# Nanobody edits at an interface with glucose-6-phosphate isomerase

The target is glucose-6-phosphate isomerase from the DPANN group, possibly a single domain of it.

Target sequence: MTDYKSTIRKFEKGYEKKGTRKLKDIKDRFIDGKEVENILKEEGNLEVYETFTKSFSPMKLTLTVVNPGKVGKEFYLTKGHVHKNRTPEFYILLEGMGSLVLQKAGKSKEVKLKKGKIALISEGWAHRLTNTGRKKLKVLTIYHENSKPDYNLKFKKRITKK

Starting nanobody, numbered sequentially along the chain: QVQLQESGGGLEQPGGSLRLSCATSGVTSMLLLIGWYRQAPGKQRELVATFYESGPTKYADFVEGRFTISRDNAKNTVYLQMNGLRPEDTAVYYCHAMGLVLERLSVENYWGQGTQVTVSS

In silico complex, binder last:
């Protein structure tokens, strides 16, 4: 199993575009909005995840780093989207433990990410990462540079600690 | 090192057919996509058709159902079946692939040398 730690650090320092999402930015994505407000008051506007993007035309590579944590019993997650132009996206687990929540036309499923395996998100599937582990989740995604994400959706399936 | 070798170009009449082949070798990691571009004299290189690994096939609008991309994994070869050829299809056709390089978290583009397709008026 290849160790990506040094390569990840190089990617994190050599990015072209960085994104950051804190609890306030995505509070509507969690079931328990009251708990988000409690965390904001007591611990602050905690960082949920970062994204680091580099272009390799016609593709883009994004490293997504999701912090460990929960809102109530719900694990930290990404905002989630579907591609308006119906392009696929590859997901590759580099570090940590996590799942993809996939949704299309009333169907929802969880796909647990496995190191050494590439998950392909077929066009039309809405998708969202969830960090189910105790360490940072680091996932590489690869998609066409003309992908047009649509964040105007809600996910039915939730990933919670039992 | 990934290498791409095209063949099957030639001279054809309008309405005719040609089958282009792209033999691949030296693939040591996942190819994210493989397909065909073309470049007519004085024009920019443009996408014709592509396969995504384990994903859909994409065609440029100008193909209008006339071309079909396919592959034979046993022969490591990708094909472009070109039917209903028109004079405006005259171009050098290039095989293109993009490979994932996980040890650098990057991708690489690979191009063949091209094969000429000429459709007489």
């Amino acid at each position: 199993m290849t160790d990506y730690k040094s390569t990840i650090r190089k990617f994190e320092k050599g990015y072209e575009k960085k994104g950051t999402r804190k609890l306030k930015d995505i509070k509507d994505r969690f079931i328990d909005g009251k708990e988000v407000e409690n965390i904001l008051k007591e611990e602050g506007n905690l960082e949920v995840y970062e994204t680091f993007t580099k272009s390799f035309s016609p593709m883009k590579l994004t490293l997504t780093v999701v912090n460990p944590g929960k809102v109530g019993k719900e694990f930290y997650l990404t905002k989630g989207h579907v591609h308006k132009n119906r392009t696929p996206e590859f997901y590759i687990l580099l570090e940590g433990m996590g799942s993809l929540v996939l949704q299309k036309a009333g169907k929802s499923k969880e796909v647990k990410l496995k190191k050494g395996k590439i998950a392909l998100i077929s066009e039309g599937w809405a998708h969202r990462l969830t960090n189910t582990g105790r360490k940072k989740l680091k996932v590489l995604t690869i998609y066409h540079e003309n992908s047009k994400p649509d964040y105007n959706l809600k996910f039915k399936k939730r990933i919670t600690k039992k | 090192q990934v290498q791409l070798q095209e063949s099957g170009g030639g001279l054809e009449q309008p309405g005719g057919s040609l089958r282009l082949s792209c033999a691949t070798s030296g693939v040591t990691s996942m190819l994210l996509l493989i397909g065909w571009y073309r470049q007519a004299p004085g024009k920019q290189r443009e996408l014709v058709a592509t396969f995504y690994e384990s994903g859909p096939t994409k065609y440029a609008d100008f193909v209008e159902g006339r071309f079909t991309i396919s592959r034979d994994n046993a022969k490591n070869t990708v094909y472009l079946q070109m039917n209903g050829l028109r004079p405006e299809d005259t171009a050098v056709y290039y095989c293109h692939a993009m490979g994932l390089v996980l040890e650098r978290l990057s991708v690489e583009n690979y191009w063949g040398q091209g094969t000429q397709v000429t459709v007489s008026s």

All structures and binding outcomes here are computer predictions, with nothing measured at the bench.

## CDR1 and CDR3 along the target's strands

The first variant puts tyrosine in place of Leu32 and arginine in place of Leu33, both in the binder's CDR1, and predicted binding is sharply reduced. Leu32 originally rests against the target's Ile142, while Leu33 has no consistent partner. With both edits, the model cannot place the nanobody reliably. A bulky polar ring and a positive charge may both be awkward beside hydrophobic strands, but this pair cannot separate their effects. The starting design remains the incumbent, the design to beat.

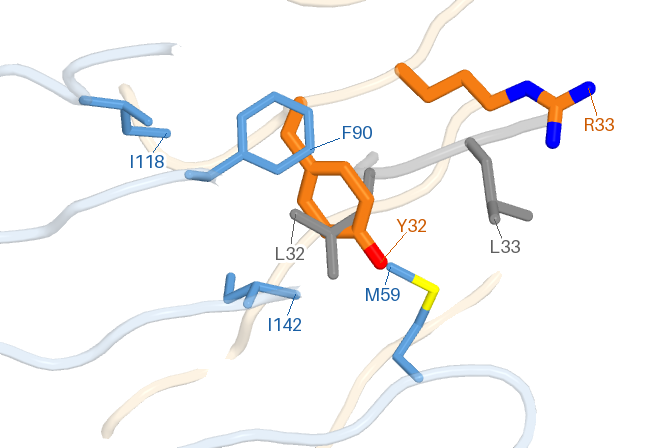
Tyrosine and arginine in place of Leu32 and Leu33 near the target's Met59, Phe90, Ile118 and Ile142, with old side chains gray, new ones orange and target residues blue. Throughout, dashed lines are the polar contacts of just the one model drawn; a bond that most other predictions lack is treated as absent in the text.

Glutamine in place of Glu103, in CDR3, is predicted to be neutral. Both residues make a backbone hydrogen bond with Thr7 in a target helix, so the negative charge appears dispensable. The incumbent keeps its glutamate.

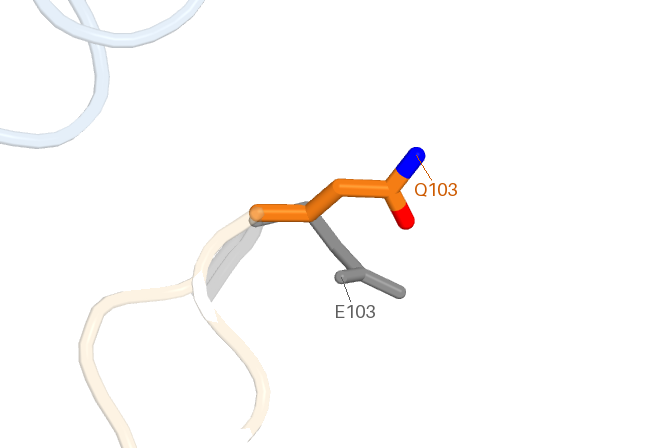
Glutamine in place of Glu103, with no target residue near enough to be drawn.

Tyrosine in place of Leu32, now on its own, is predicted to be strongly deleterious. Where leucine touched the target's Ile142, there is again no dependable complex to inspect. This edit is therefore enough to disrupt the prediction without Arg33, perhaps because the ring is too large or its hydroxyl lacks a partner. Leu32 stays.

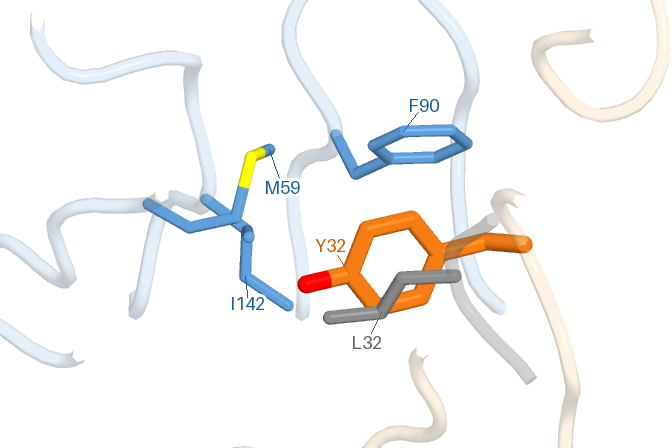
Tyrosine in place of Leu32, shown with the target's Met59, Phe90 and Ile142.

With isoleucine in place of Val107 in CDR3, predicted binding is essentially unchanged. Valine lies against the target's Phe56 and Leu61, and the extra carbon of isoleucine extends that reach to Ile142. Elsewhere, the binder's Glu53 picks up target Ile118 and its Leu100 picks up Leu140, while its Met98 loses Pro58. The added contacts bring no net benefit, and the edit is not kept.

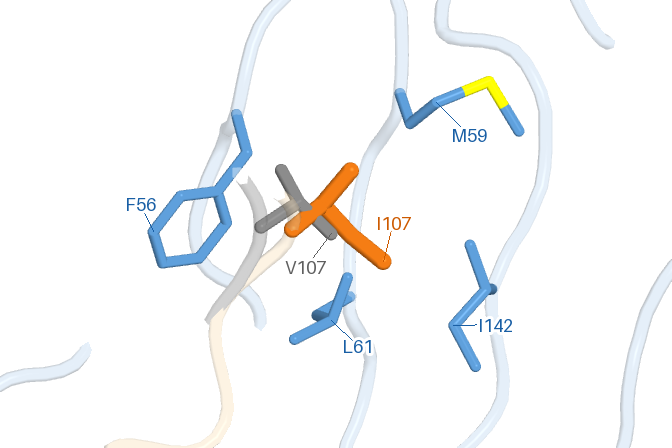
Isoleucine in place of Val107 beside the target's Phe56, Met59, Leu61 and Ile142.

Tyrosine in place of Met98, also in CDR3, makes the nanobody less likely to bind, by the model. Both side chains touch the target's Pro58 and Met59, so the contacts do not explain the drop. One possibility is that the hydroxyl suits these nonpolar neighbors poorly. The incumbent holds.

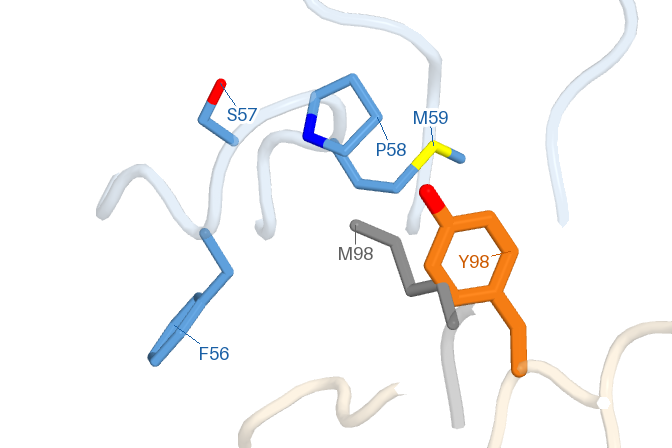
Tyrosine in place of Met98, with target residues Phe56, Ser57, Pro58 and Met59.

## Around the target's Pro88, Phe90 and Ile92

Asparagine in place of Tyr52 in CDR2, together with leucine in place of Asn109 in CDR3, is predicted to be harmful. Tyr52 leans on the target's Pro88, whereas the smaller asparagine meets Leu120. Asn109 only grazes the target's Ser57, and leucine finds no lasting partner.

The nanobody also settles differently. Its Leu33 reaches target Phe90, and its Ser54 touches Ile118 and hydrogen bonds to that residue's backbone. In exchange, CDR3 gives up contacts with target Pro58 and Ile8, as well as the hydrogen bond to Thr7. Losing a favorable pairing of an aromatic ring with proline could matter, though neither edit is isolated. Both are dropped.

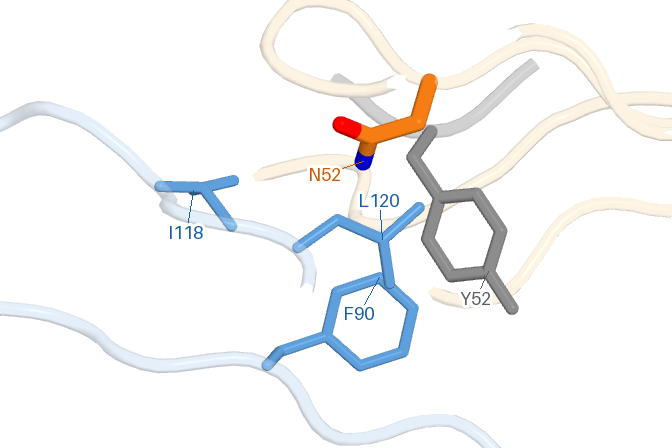
Asparagine in place of Tyr52 near the target's Phe90, Ile118 and Leu120, with the old binder superimposed on the new pose.

Next come phenylalanine in place of Leu32 and alanine in place of Leu102, and predicted binding is reduced. Phe32 retains the target's Ile142 and adds Phe90, but in CDR3 the short alanine loses leucine's contact with target Ile92. The binder's Leu105 gains Tyr4 and Leu140 on the target. The cost could come from uncovering Ile92, from the ring at position 32, or from both. This complex remains well defined, unlike those with Tyr32, which hints that the hydroxyl was part of the earlier trouble. Neither edit carries forward.

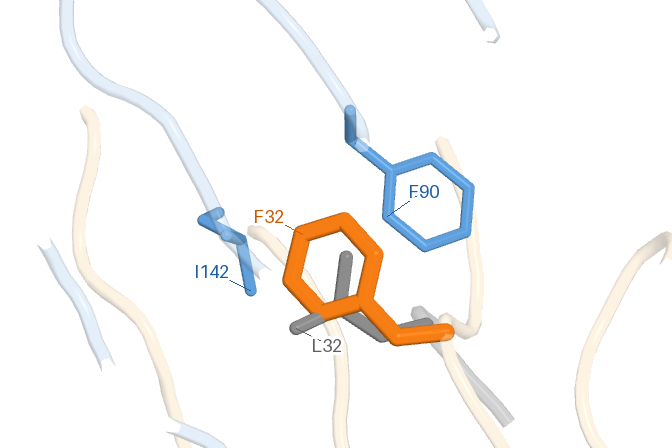
Phenylalanine in place of Leu32 alongside the target's Phe90 and Ile142.

Lysine in place of Met98 with tryptophan in place of Leu102 is predicted to be very harmful. The original residues cover the target's Pro58, Met59 and Ile92, and the model finds no convincing arrangement for their replacements. Burying a charge and crowding in a large ring are both plausible causes. The starting design is still the incumbent.

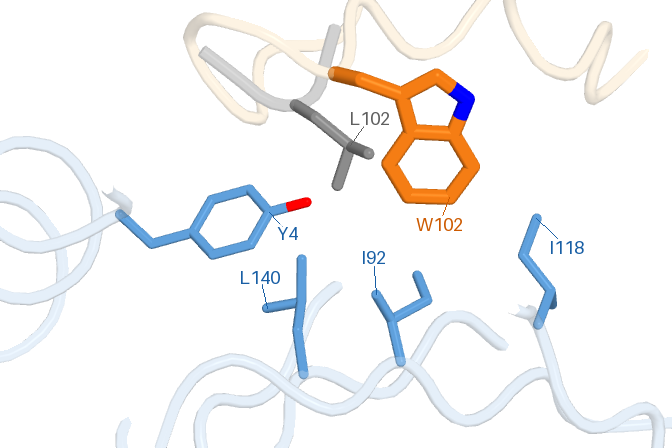
Tryptophan in place of Leu102 among the target's Tyr4, Ile92, Ile118 and Leu140.

## CDR3 between Phe56 and the helix, and a CDR2 salt bridge

Leucine in place of Val107 is predicted to be harmless, with no real gain. It keeps valine's contacts with the target's Phe56 and Leu61 and adds Met59 and Ile142. As with isoleucine, touching more hydrophobic surface makes little difference here, so valine remains.

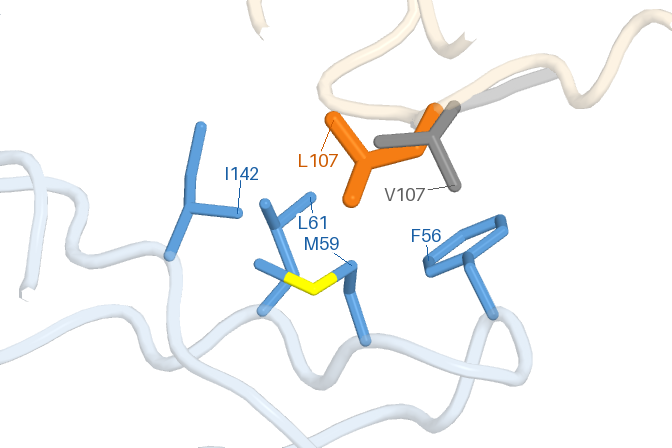
Leucine in place of Val107, drawn with the target's Phe56, Met59, Leu61 and Ile142.

A variant with asparagine in place of Lys58 in CDR2 and serine in place of Leu105 in CDR3 is less likely to bind, by the model. Lys58 forms a salt bridge with the target's Glu123, and the shorter, neutral asparagine has no regular contact. Leu105 nestles among target Thr7, Ile8, Phe11 and Leu94, of which serine keeps only Phe11.

As the binder repositions, the backbone hydrogen bond with target Thr7 passes from its Glu103 to its Leu102. Its Glu103 makes one with Lys10 instead, and its Leu100 meets Leu140. These gains apparently do not make up for losing a charge pair and a hydrophobic anchor, whose separate costs are unknown. The incumbent stands.

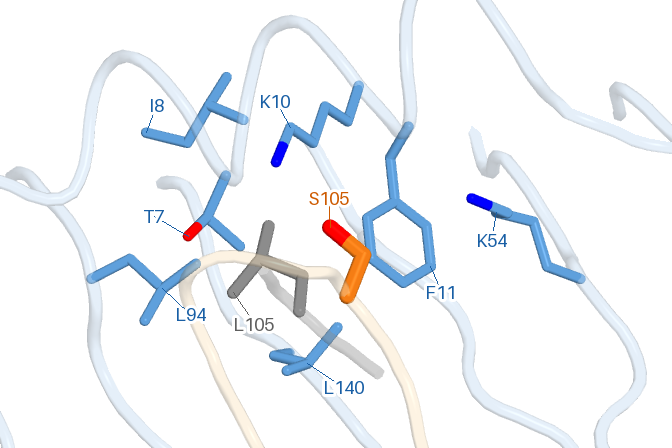
Serine in place of Leu105, with target residues including Thr7, Ile8, Phe11 and Leu94.

Arginine in place of Val107 leaves predicted binding about unchanged. It keeps the target's Phe56, gives up Leu61 and hydrogen bonds to the backbone of Ser57. CDR1 gains contacts with target Phe56, Ile92 and Ile142, while the rest of CDR3 loses Pro58, Ile8 and Leu94. Position 107 may lie near enough to solvent for a long side chain to use its nonpolar stem without burying its charge. The edit is not adopted.

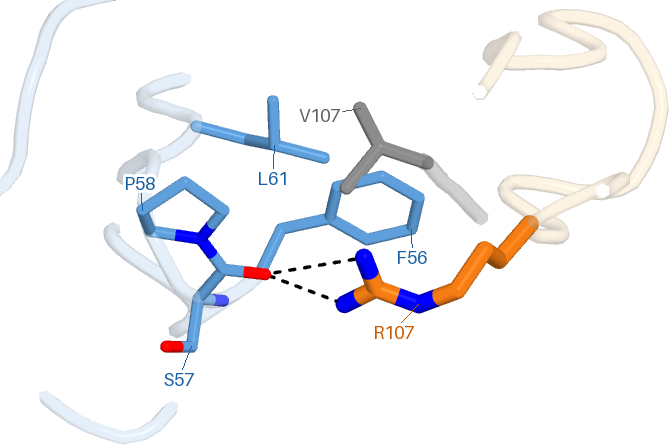
Arginine in place of Val107 next to the target's Phe56, Ser57, Pro58 and Leu61.

## The Met59 and Ile142 patch and the target's N-terminus

Methionine in place of Ile34 in CDR1, combined with phenylalanine in place of Met98, is predicted to be beneficial. Neither residue at position 34 has a stable target contact. At 98, phenylalanine keeps the target's Met59 and trades Pro58 for Ile142. The binder's Leu32 moves from Ile142 to Ile118, its Met30 gains Ile92, and its Tyr52 gains Leu120.

A ring without tyrosine's hydroxyl plausibly suits this greasy patch. However, Met34 could be helping indirectly through the loop's shape, so the credit belongs to the pair. This variant becomes the incumbent.

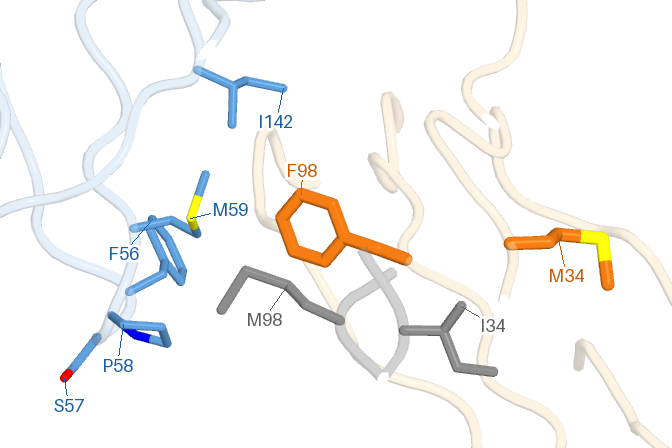
Phenylalanine in place of Met98 and methionine in place of Ile34, with the target's Phe56, Pro58, Met59 and Ile142.

On this new background, isoleucine in place of Val107 is predicted to be deleterious. Valine now already reaches the target's Ile142 as well as Phe56 and Leu61, so isoleucine adds no partner, and the binder's Met30 loses target Ile92. With Phe98 also touching Ile142, there may be less room for the extra carbon. An edit that was neutral earlier now carries a cost, and valine is retained.

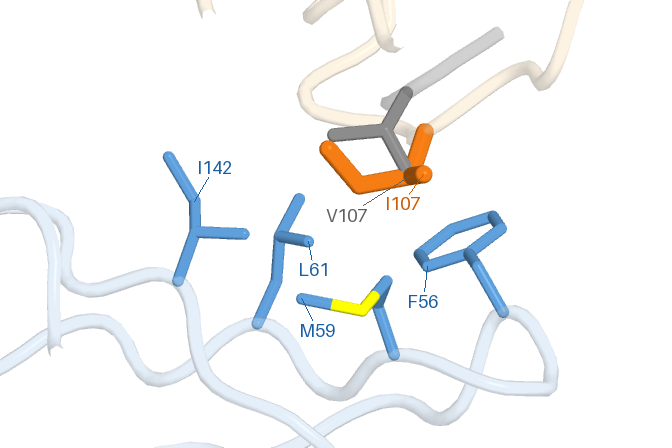
Isoleucine in place of Val107, set against the target's Phe56, Met59, Leu61 and Ile142.

With proline in place of Glu103, predicted binding is improved. The backbone hydrogen bond with target Thr7 gives way to a contact with Thr2, and the nanobody sits differently. Its Leu33 now meets target Met59, while its framework residue Tyr37 touches Pro58 and hydrogen bonds to His144. Its Met30 loses target Ile92, and its Leu32 and Glu53 lose Ile118.

Since glutamine here was neutral, removing the charge is an unlikely explanation by itself. Proline restricts the backbone and may hold CDR3 in a shape that lets the framework engage. Pro103 joins Met34 and Phe98 in the incumbent.

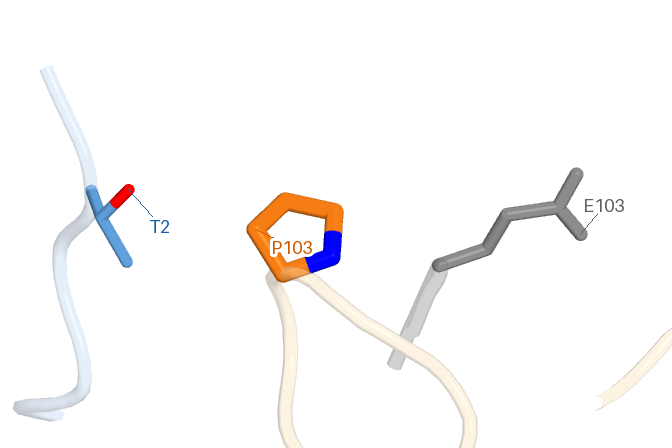
Proline in place of Glu103 near the target's Thr2, with the old binder overlaid on the new pose.

## Aliphatic side chains of CDR1 and CDR3

Phenylalanine in place of Leu31 plus isoleucine in place of Leu33 makes binding much less likely, by the model. Position 31 has no persistent target contact with either side chain, and Ile33 keeps the target's Met59 while adding Phe90. CDR3 also gains contacts with target Ile118 and Phe56 and a backbone hydrogen bond with Tyr4. Nothing in these gains accounts for the large drop, though the edits might strain CDR1. Both are discarded.

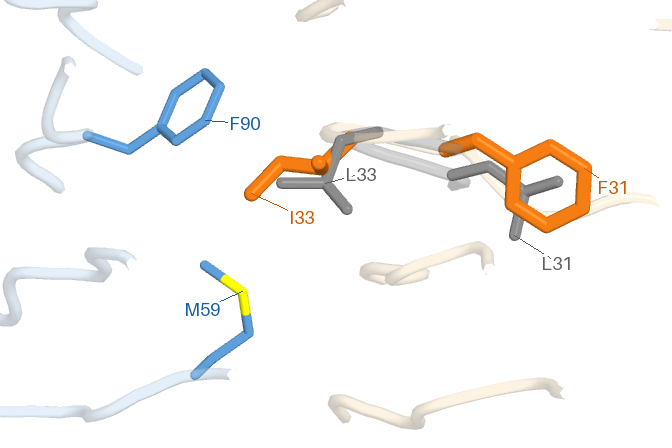
Phenylalanine in place of Leu31 and isoleucine in place of Leu33, with the target's Met59 and Phe90.

Valine in place of Leu100 is predicted to be helpful. In the incumbent, this CDR3 leucine only skims the target's Ile92 and Ile118, whereas valine sits against Ile142. The compact, beta-branched side chain probably fits the available space better while remaining hydrophobic. Val100 is carried forward.

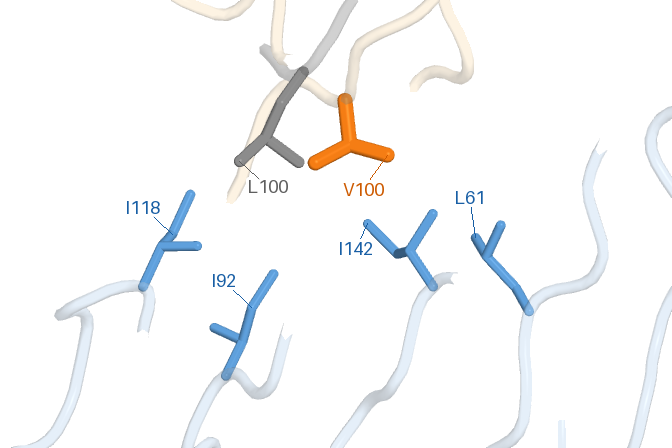
Valine in place of Leu100 amid the target's Leu61, Ile92, Ile118 and Ile142.

Isoleucine in place of Leu33, this time alone, reduces predicted binding. It again adds the target's Phe90 to leucine's contact with Met59, so no lost contact explains the result. Branching close to the backbone may suit this position poorly. The drop is smaller than when Phe31 accompanied it, but the background has also changed, so Phe31's share is uncertain. Leu33 stays.

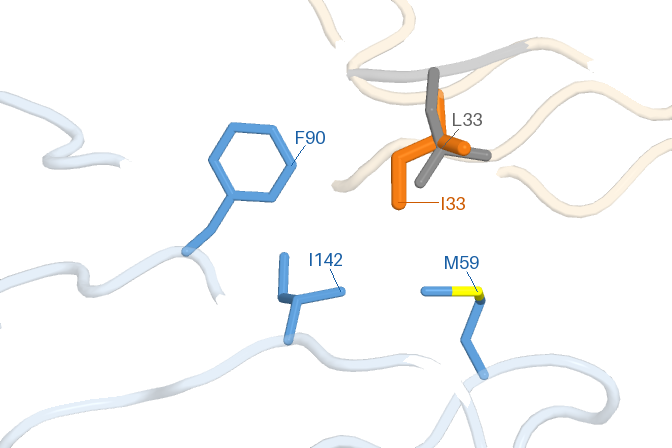
Isoleucine in place of Leu33 by the target's Met59, Phe90 and Ile142.

## The interface as a whole

The best design overall carries Met34, Phe98, Val100 and Pro103. Its predicted binding is greatly improved over the start, and the model is confident in its interface.

Final sequence: QVQLQESGGGLEQPGGSLRLSCATSGVTSMLLLMGWYRQAPGKQRELVATFYESGPTKYADFVEGRFTISRDNAKNTVYLQMNGLRPEDTAVYYCHAFGVVLPRLSVENYWGQGTQVTVSS

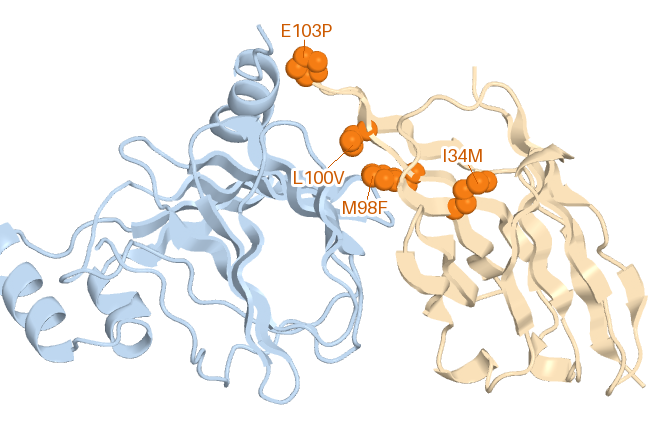
The whole final complex, with the target pale blue, the binder pale orange and side chains that differ from the start as orange spheres.

The predictions favor close-fitting hydrophobic side chains over the target's strands. The binder's Phe98, introduced with Met34, covers Phe56, Met59, Leu61 and Ile142, and a compact Val100 also meets Ile142. Leucines at binder positions 32, 33 and 102 contact Phe90, Met59 and Ile92, respectively. Binder position 107, against Phe56, accepts several side chains in the starting design, but valine is preferred to isoleucine once Met34 and Phe98 are present.

At the target's N-terminal end, the model favors a proline at binder position 103, touching Thr2 and Tyr4. The binder's Leu105 lies against Thr7, Phe11 and Leu61, and this stretch of CDR3 makes backbone hydrogen bonds with Thr7 and Lys10.

Around that core, the favored design keeps Tyr52 against the target's Pro88, Phe90 and Leu120, and Lys58 paired with Glu123. Its Asn109 hydrogen bonds to the backbone of target Ser57. Framework residues Tyr37, Leu47 and Trp111 extend the modelled interface over the target's Pro58 and His144.

The predictions argue against tyrosine at binder positions 32 or 98 and isoleucine at 33. With less certainty, because those edits came in pairs, they also disfavor a charge at 33 or 98, phenylalanine at 31 or 32, a much smaller or larger residue at 102, and small polar residues at 52, 58 or 105. Throughout, they favor a nonpolar side chain of the right shape over one that simply touches more of the target.